# Designing a nanobody against a DUF6455 protein

The target is a DUF6455 domain-containing protein from *Ruegeria conchae*.

Target sequence: MPQLGRIMPHFHLVQRMARAIGADVVAAHRNGRLEQQDWAQMIHACRGCEWAHACTDWLHKNENVEKAPVACPNRAMFAAIKVGSNG

Starting nanobody, numbered sequentially along the chain: QVQLQESGGGLVQAGGSLRLSCAASGRTSSIDDMGWYRQAPGKERELVATIVLGVFTLYADSVRGRFTIARDNAKNTVYLQMNSLNPEDTAVYYCNAYRDDRRYNKEYYYWGQGTQVTVSS

All structures and binding effects here are computed, and only experiments could confirm them.

## CDR1 and CDR3 beside the target's H12

What do D33T, Y98L, E107S and Y109W do together? In the nanobody, D33 of CDR1 hydrogen-bonds to target H12 and Q15. In CDR3, Y98 and Y109 lie against target H12, and E107 forms a salt bridge with target R16.

Computed binding goes down sharply, so the starting design remains the template, the best design so far. W109 spreads over target L4, P9, F11 and H12, but the salt bridges from binder positions 32 and 107 disappear. No single change can be blamed.

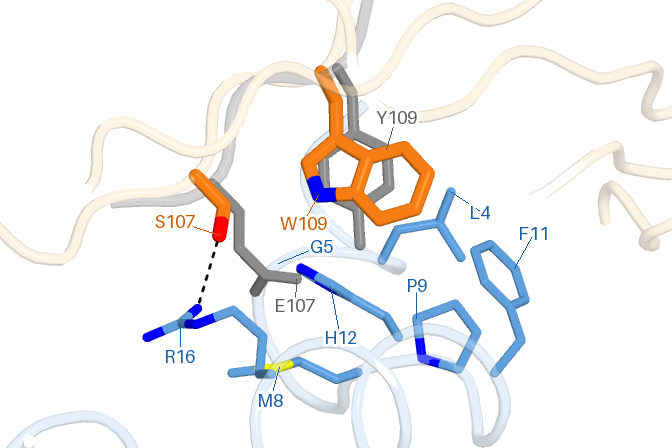
Y109W and E107S near target L4, P9, F11, H12 and R16, with old side chains gray, new ones orange and target residues blue. In every panel, a dashed line is a polar contact in that particular model; a bond that most other predictions lack is treated as absent in the text.

## CDR2 and the hydrophobic surface

How does F56I fare? In CDR2, F56 rests against target V25, H29, L34 and W39.

The mutant is a poorer predicted binder. I56 misses L34, and binder T57 loses its backbone hydrogen bond to target Q36. A short, branched side chain probably fills this site less well than a flat ring.

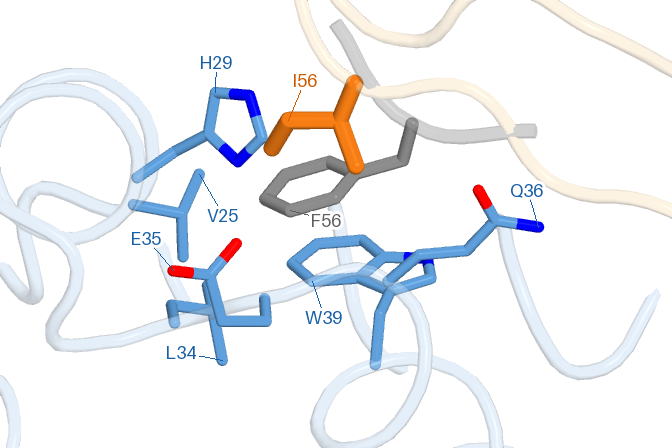
F56I among target V25, H29, L34 and W39.

What about T50Y, T57L and L58Y, all in CDR2? T50 touches target F11, T57 hydrogen-bonds to Q36, and L58 contacts F11 and I43.

This mutant is expected to be a stronger binder and becomes the template. Y50 adds target M8, Y58 touches I7 and F11, and L57 keeps only the backbone bond to Q36. The rings may cover more hydrophobic surface, though the three effects cannot be separated.

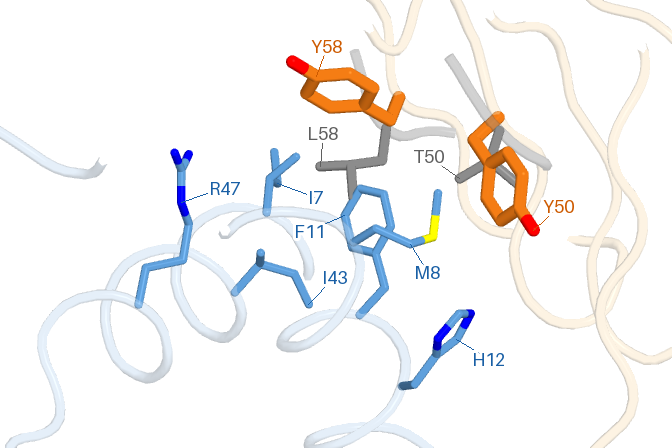
L58Y and T50Y near target I7, M8, F11 and I43.

What follows from D33Q, F56S and E107Y? D33 bonds to target H12 and Q15, F56 lies against the patch around W39, and E107 pairs with R16.

Computed binding goes down steeply, and the template stands. No reliable bound arrangement emerges, so new contacts cannot be assigned. Replacing the ring with a small polar serine is one plausible cause.

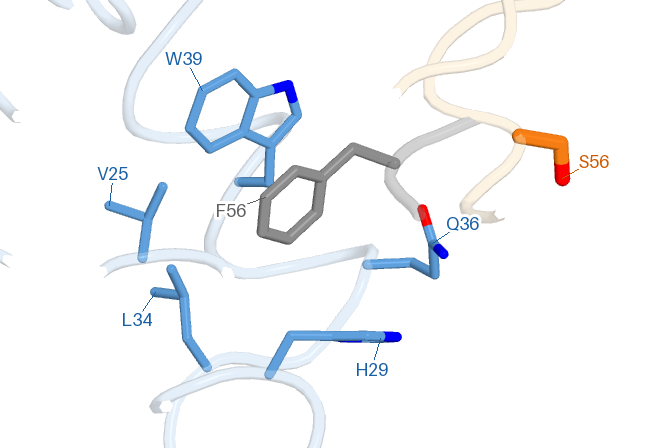
F56S laid onto the template's pose, near target V25, H29, L34 and W39.

How do Y50T, V55F, Y58F and K106E combine? Y50 touches target M8 and F11, V55 touches V26 and H29, and Y58 touches I7 and F11. K106 in CDR3 has no lasting partner.

The result is a much poorer predicted binder. F55 keeps valine's partners, F58 trades I7 for I43 and R47, and E106 stays unengaged. T50 and the binder's framework residues Y37 and L47 all miss target M8, which may contribute.

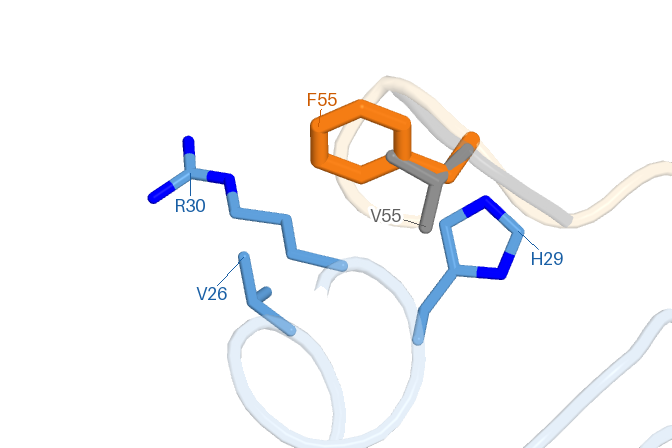
V55F beside target V26, H29 and R30.

What does Y50F do alone? The tyrosine contacts target M8 and F11.

Computed binding is essentially unchanged, and the template keeps Y50. F50 still reaches M8, though not F11, suggesting that the hydroxyl adds little.

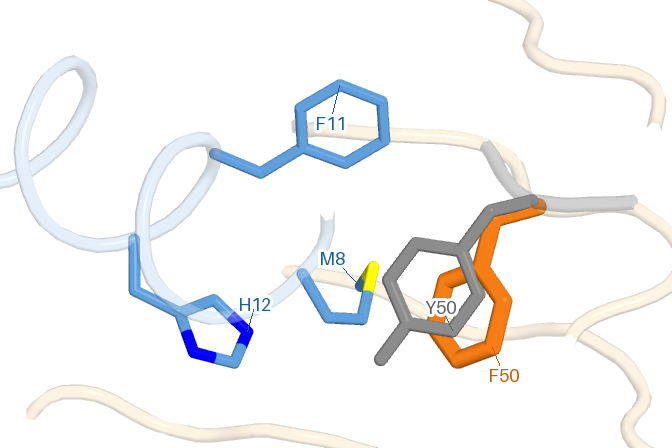
Y50F near target M8, F11 and H12.

What happens with F56M, Y98H, N105Y and E107Q? F56 adjoins target W39, Y98 touches H12 and Q15, N105 in CDR3 bonds to the backbone of H60, and E107 pairs with R16.

This is expected to be a far weaker binder. M56 retains the ring's partners, H98 loses Q15, Y105 shifts to target E63, and Q107 touches R16 without a salt bridge. Contacts with target M8 also vanish, leaving several possible causes.

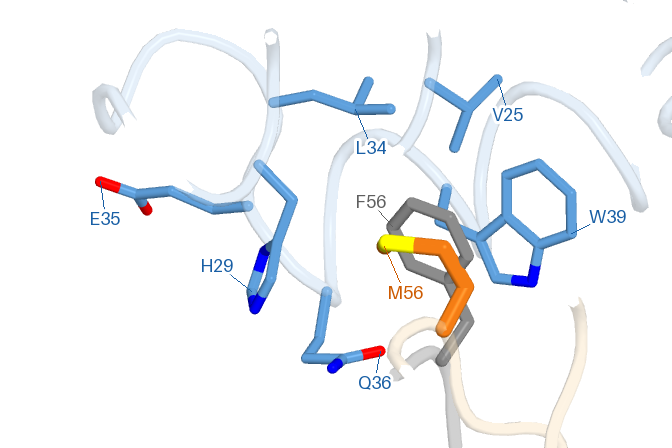
F56M among target V25, H29, L34, Q36 and W39.

## Around the target's H12, Q15 and R16

What does reversing a charge with E107K do? E107 lies along target R16 and forms a salt bridge with it.

Computed binding holds about steady, and E107 stays. K107 only grazes target H12 and R16. The salt bridge appears dispensable, perhaps because water competes for both charges.

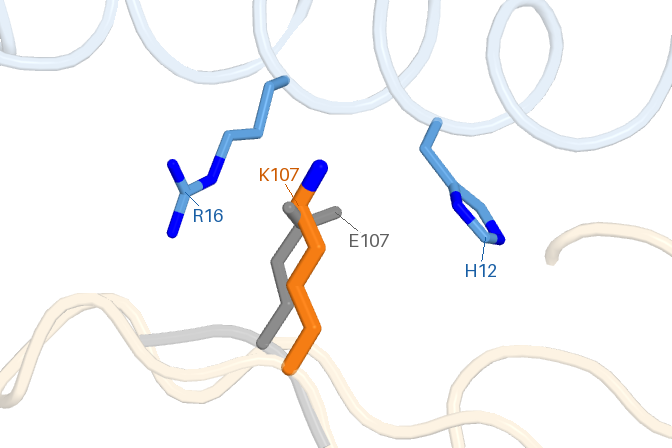
E107K near target H12 and R16.

And removing a charge with D33N? D33 hydrogen-bonds to target H12 and Q15.

Computed binding goes up, and N33 joins the template. It keeps only the Q15 bond, while binder L53 gains contact with Q15. A neutral amide may be easier to bury than a carboxylate, although the threonine and glutamine tried earlier, amid other changes, leave that idea untested.

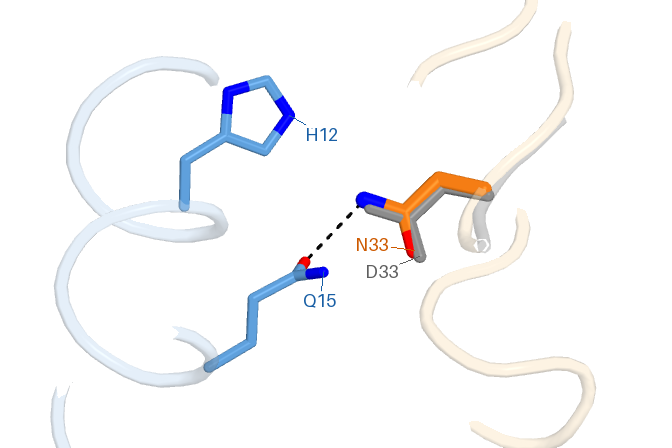
D33N beside target H12 and Q15.

Where do L57V, Y58D and Y98W lead? The backbone of L57 bonds to target Q36, Y58 touches I7 and F11, and Y98 touches H12 and Q15.

They give a poorer predicted binder. V57 keeps the backbone bond, W98 adds R16 and a bond to H12, and D58 bonds to target W39. These gains may not offset the lost packing against I7, M8 and F11.

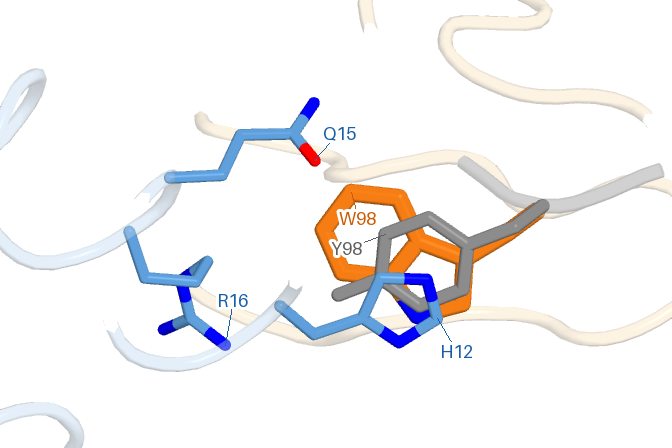
Y98W near target H12, Q15 and R16.

## Around the target's F11 and W39

What is the effect of V52M? In CDR2, V52 contacts target F11 and W39.

The mutant is expected to bind about as well as the template, which keeps valine. M52 touches the same residues, so the site seems to accept either hydrophobic side chain.

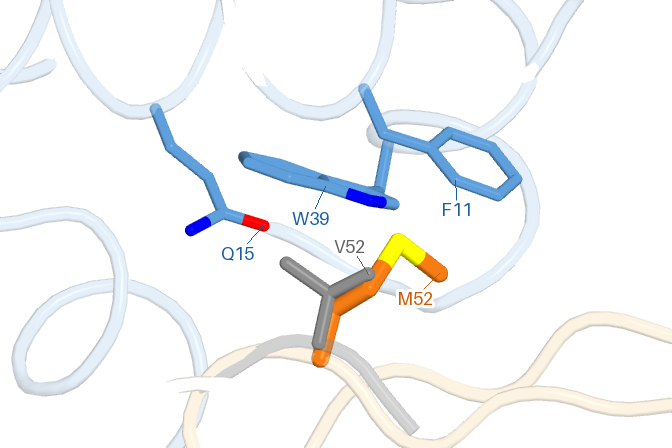
V52M near target F11, Q15 and W39.

How do D32L, Y50K, V52P and F56L fare? D32 in CDR1 forms a salt bridge with target R19, while Y50, V52 and F56 line the surface running from M8 and F11 to W39.

The predicted binder is far poorer, with no dependable placement on the target. Lysine brings charge to a hydrophobic surface and proline may distort CDR2, but neither is tested alone.

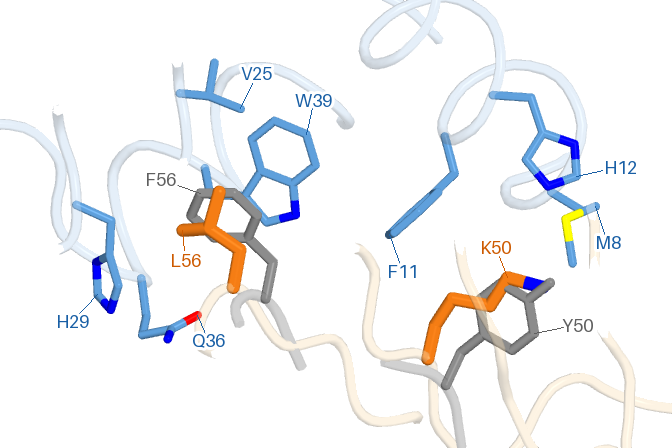
F56L and Y50K near target M8, F11, H29 and W39.

What comes of L53F, Y58N and Y98N? L53 in CDR2 touches target Q15 and V26, Y58 touches I7 and F11, and Y98 touches H12 and Q15.

Computed binding goes down by a wide margin. F53 adds V25 and W39, and N58 bonds to W39, but N58 loses I7 and N98 loses Q15. Giving up both tyrosine rings may outweigh the additions.

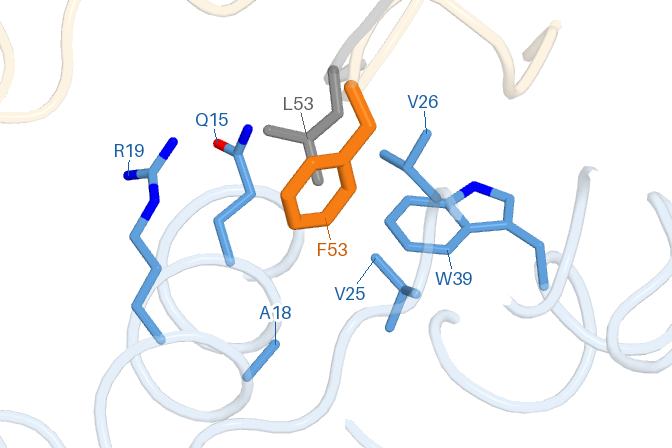
L53F among target Q15, V25, V26 and W39.

What about D32W, F56L and Y98L? D32 pairs with target R19, F56 contacts V25, H29, L34 and W39, and Y98 contacts H12 and Q15.

A much weaker binder is expected. W32 finds no stable partner, L56 misses L34, L98 misses Q15, and target M8 loses its contacts. Poorer packing probably contributes.

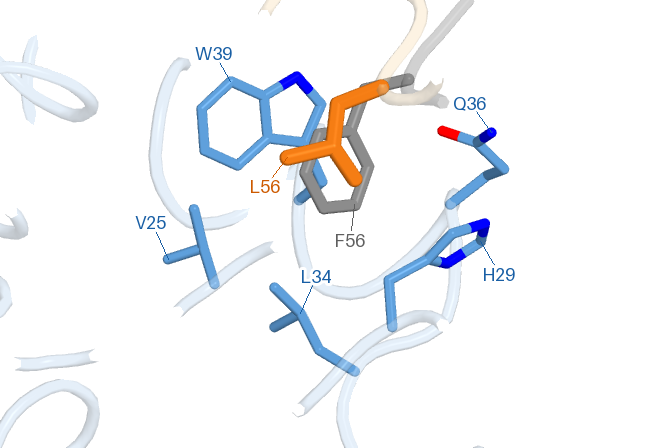
F56L near target V25, H29, L34 and W39.

## The CDR3 loop and the CDR2 patch

How do Y50V, R102L and N105Q act together? Y50 contacts target M8 and F11. In CDR3, R102 lies against target R19, and N105 bonds to the backbone of H60.

Computed binding goes down. V50 keeps both partners and L102 adds target A20, while Q105 touches H60 without the hydrogen bond. That lost bond or the smaller residue at 50 could be responsible.

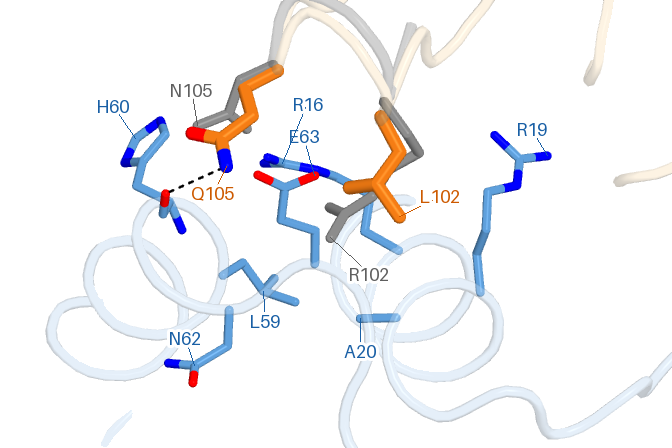
R102L and N105Q near target R19, A20 and H60.

What does F56I do in the present template? F56 still touches target V25, H29, L34 and W39.

Here it gives a much poorer predicted binder. I56 again misses L34, and binder V55 and L57 lose their backbone bonds to target Q36. The ring may help hold CDR2 in position for those bonds.

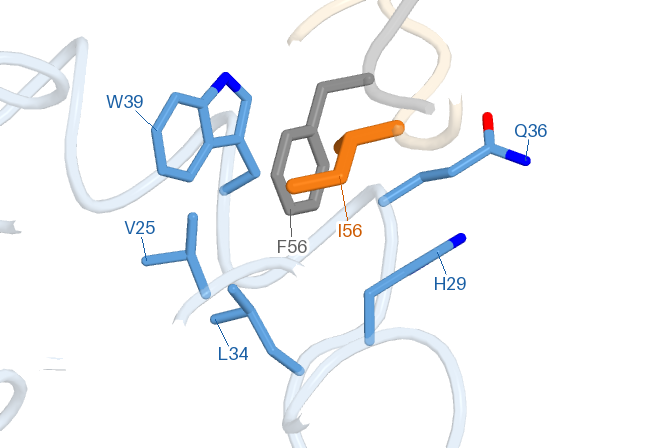
F56I near target V25, H29, L34, Q36 and W39.

What happens when V52M accompanies D100I, R102Q and Y104G in CDR3? V52 touches target F11 and W39, D100 forms salt bridges with R16 and R19, R102 lies against R19, and Y104 makes no persistent contact.

The mutant is a better predicted binder and becomes the template. M52 adds target I43, I100 rests against both arginines, and the backbones of Q102 and G104 bond to R19 and R16, respectively. Since V52M alone made little difference, the CDR3 changes probably matter, perhaps by letting the loop settle closer.

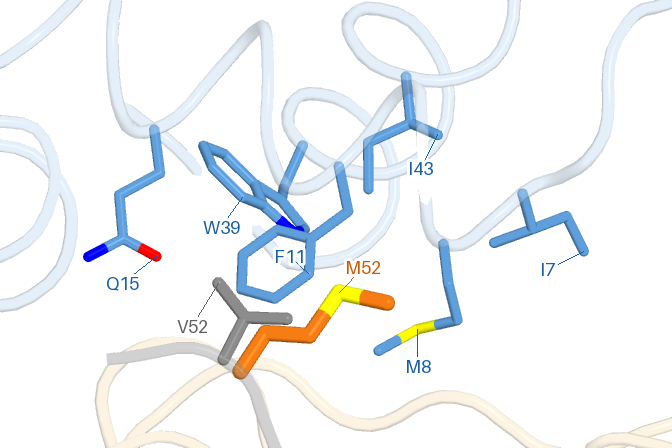
V52M near target F11, W39 and I43.

What does shortening a side chain with L53V do? L53 now contacts target F11, Q15, V26 and W39.

This mutant is expected to be a weaker binder, so leucine stays. V53 misses W39, and binder R103 and N105 lose contact with target E63. Valine is probably too short to span the site, though the CDR3 losses have no clear explanation.

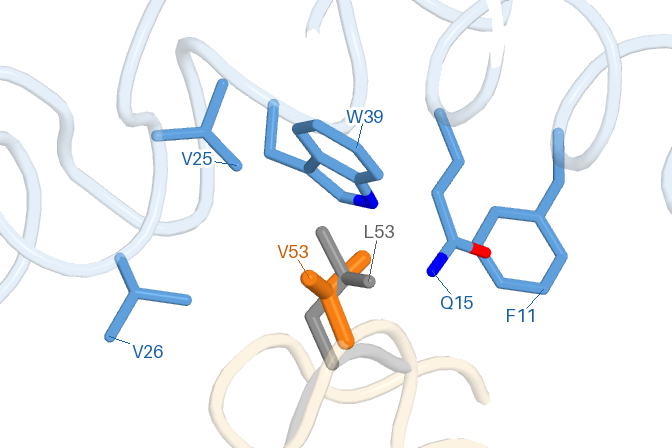
L53V among target F11, Q15, V26 and W39.

## What this target wants

The best design carries D33N, T50Y, V52M, T57L, L58Y, D100I, R102Q and Y104G. It is expected to be a far stronger binder than the start, and its interface is modelled with confidence.

Its sequence: QVQLQESGGGLVQAGGSLRLSCAASGRTSSIDNMGWYRQAPGKERELVAYIMLGVFLYYADSVRGRFTIARDNAKNTVYLQMNSLNPEDTAVYYCNAYRIDQRGNKEYYYWGQGTQVTVSS

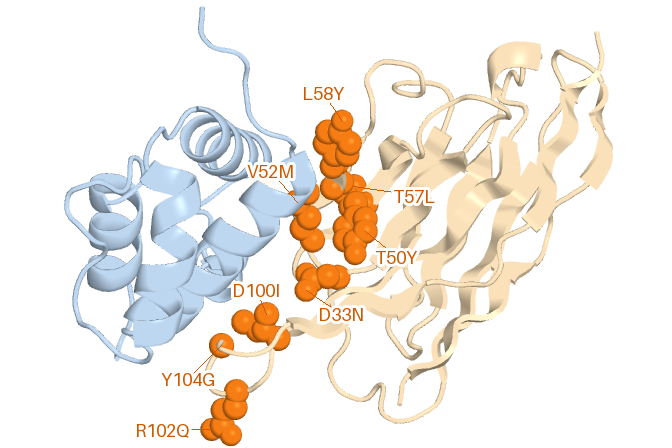
The final complex, with the target pale blue, the binder pale orange and side chains that differ from the start as orange spheres.

The predictions favor a hydrophobic CDR2 spread across target I7, M8, F11, V26 and W39. The clearest preferences are phenylalanine over isoleucine at binder position 56 and leucine over valine at 53. Position 50 takes tyrosine or phenylalanine against target M8, and 52 takes valine or methionine. Binder residues 55 and 57 hold target Q36 through their backbones. Tyrosines at 58 and 98 accompany the best results, although neither is tested alone.

On the polar side, the predictions favor asparagine over aspartate at binder position 33, facing target Q15. They also favor I100, Q102 and G104 as a group, meeting target R16 and R19 through packing and backbone bonds, while binder R103 and N105 engage target E63. An acid at 107 appears optional.

The predictions argue against shrinking binder residues 53 or 56 and, less directly, against putting small polar or charged side chains in place of CDR2's aromatic rings.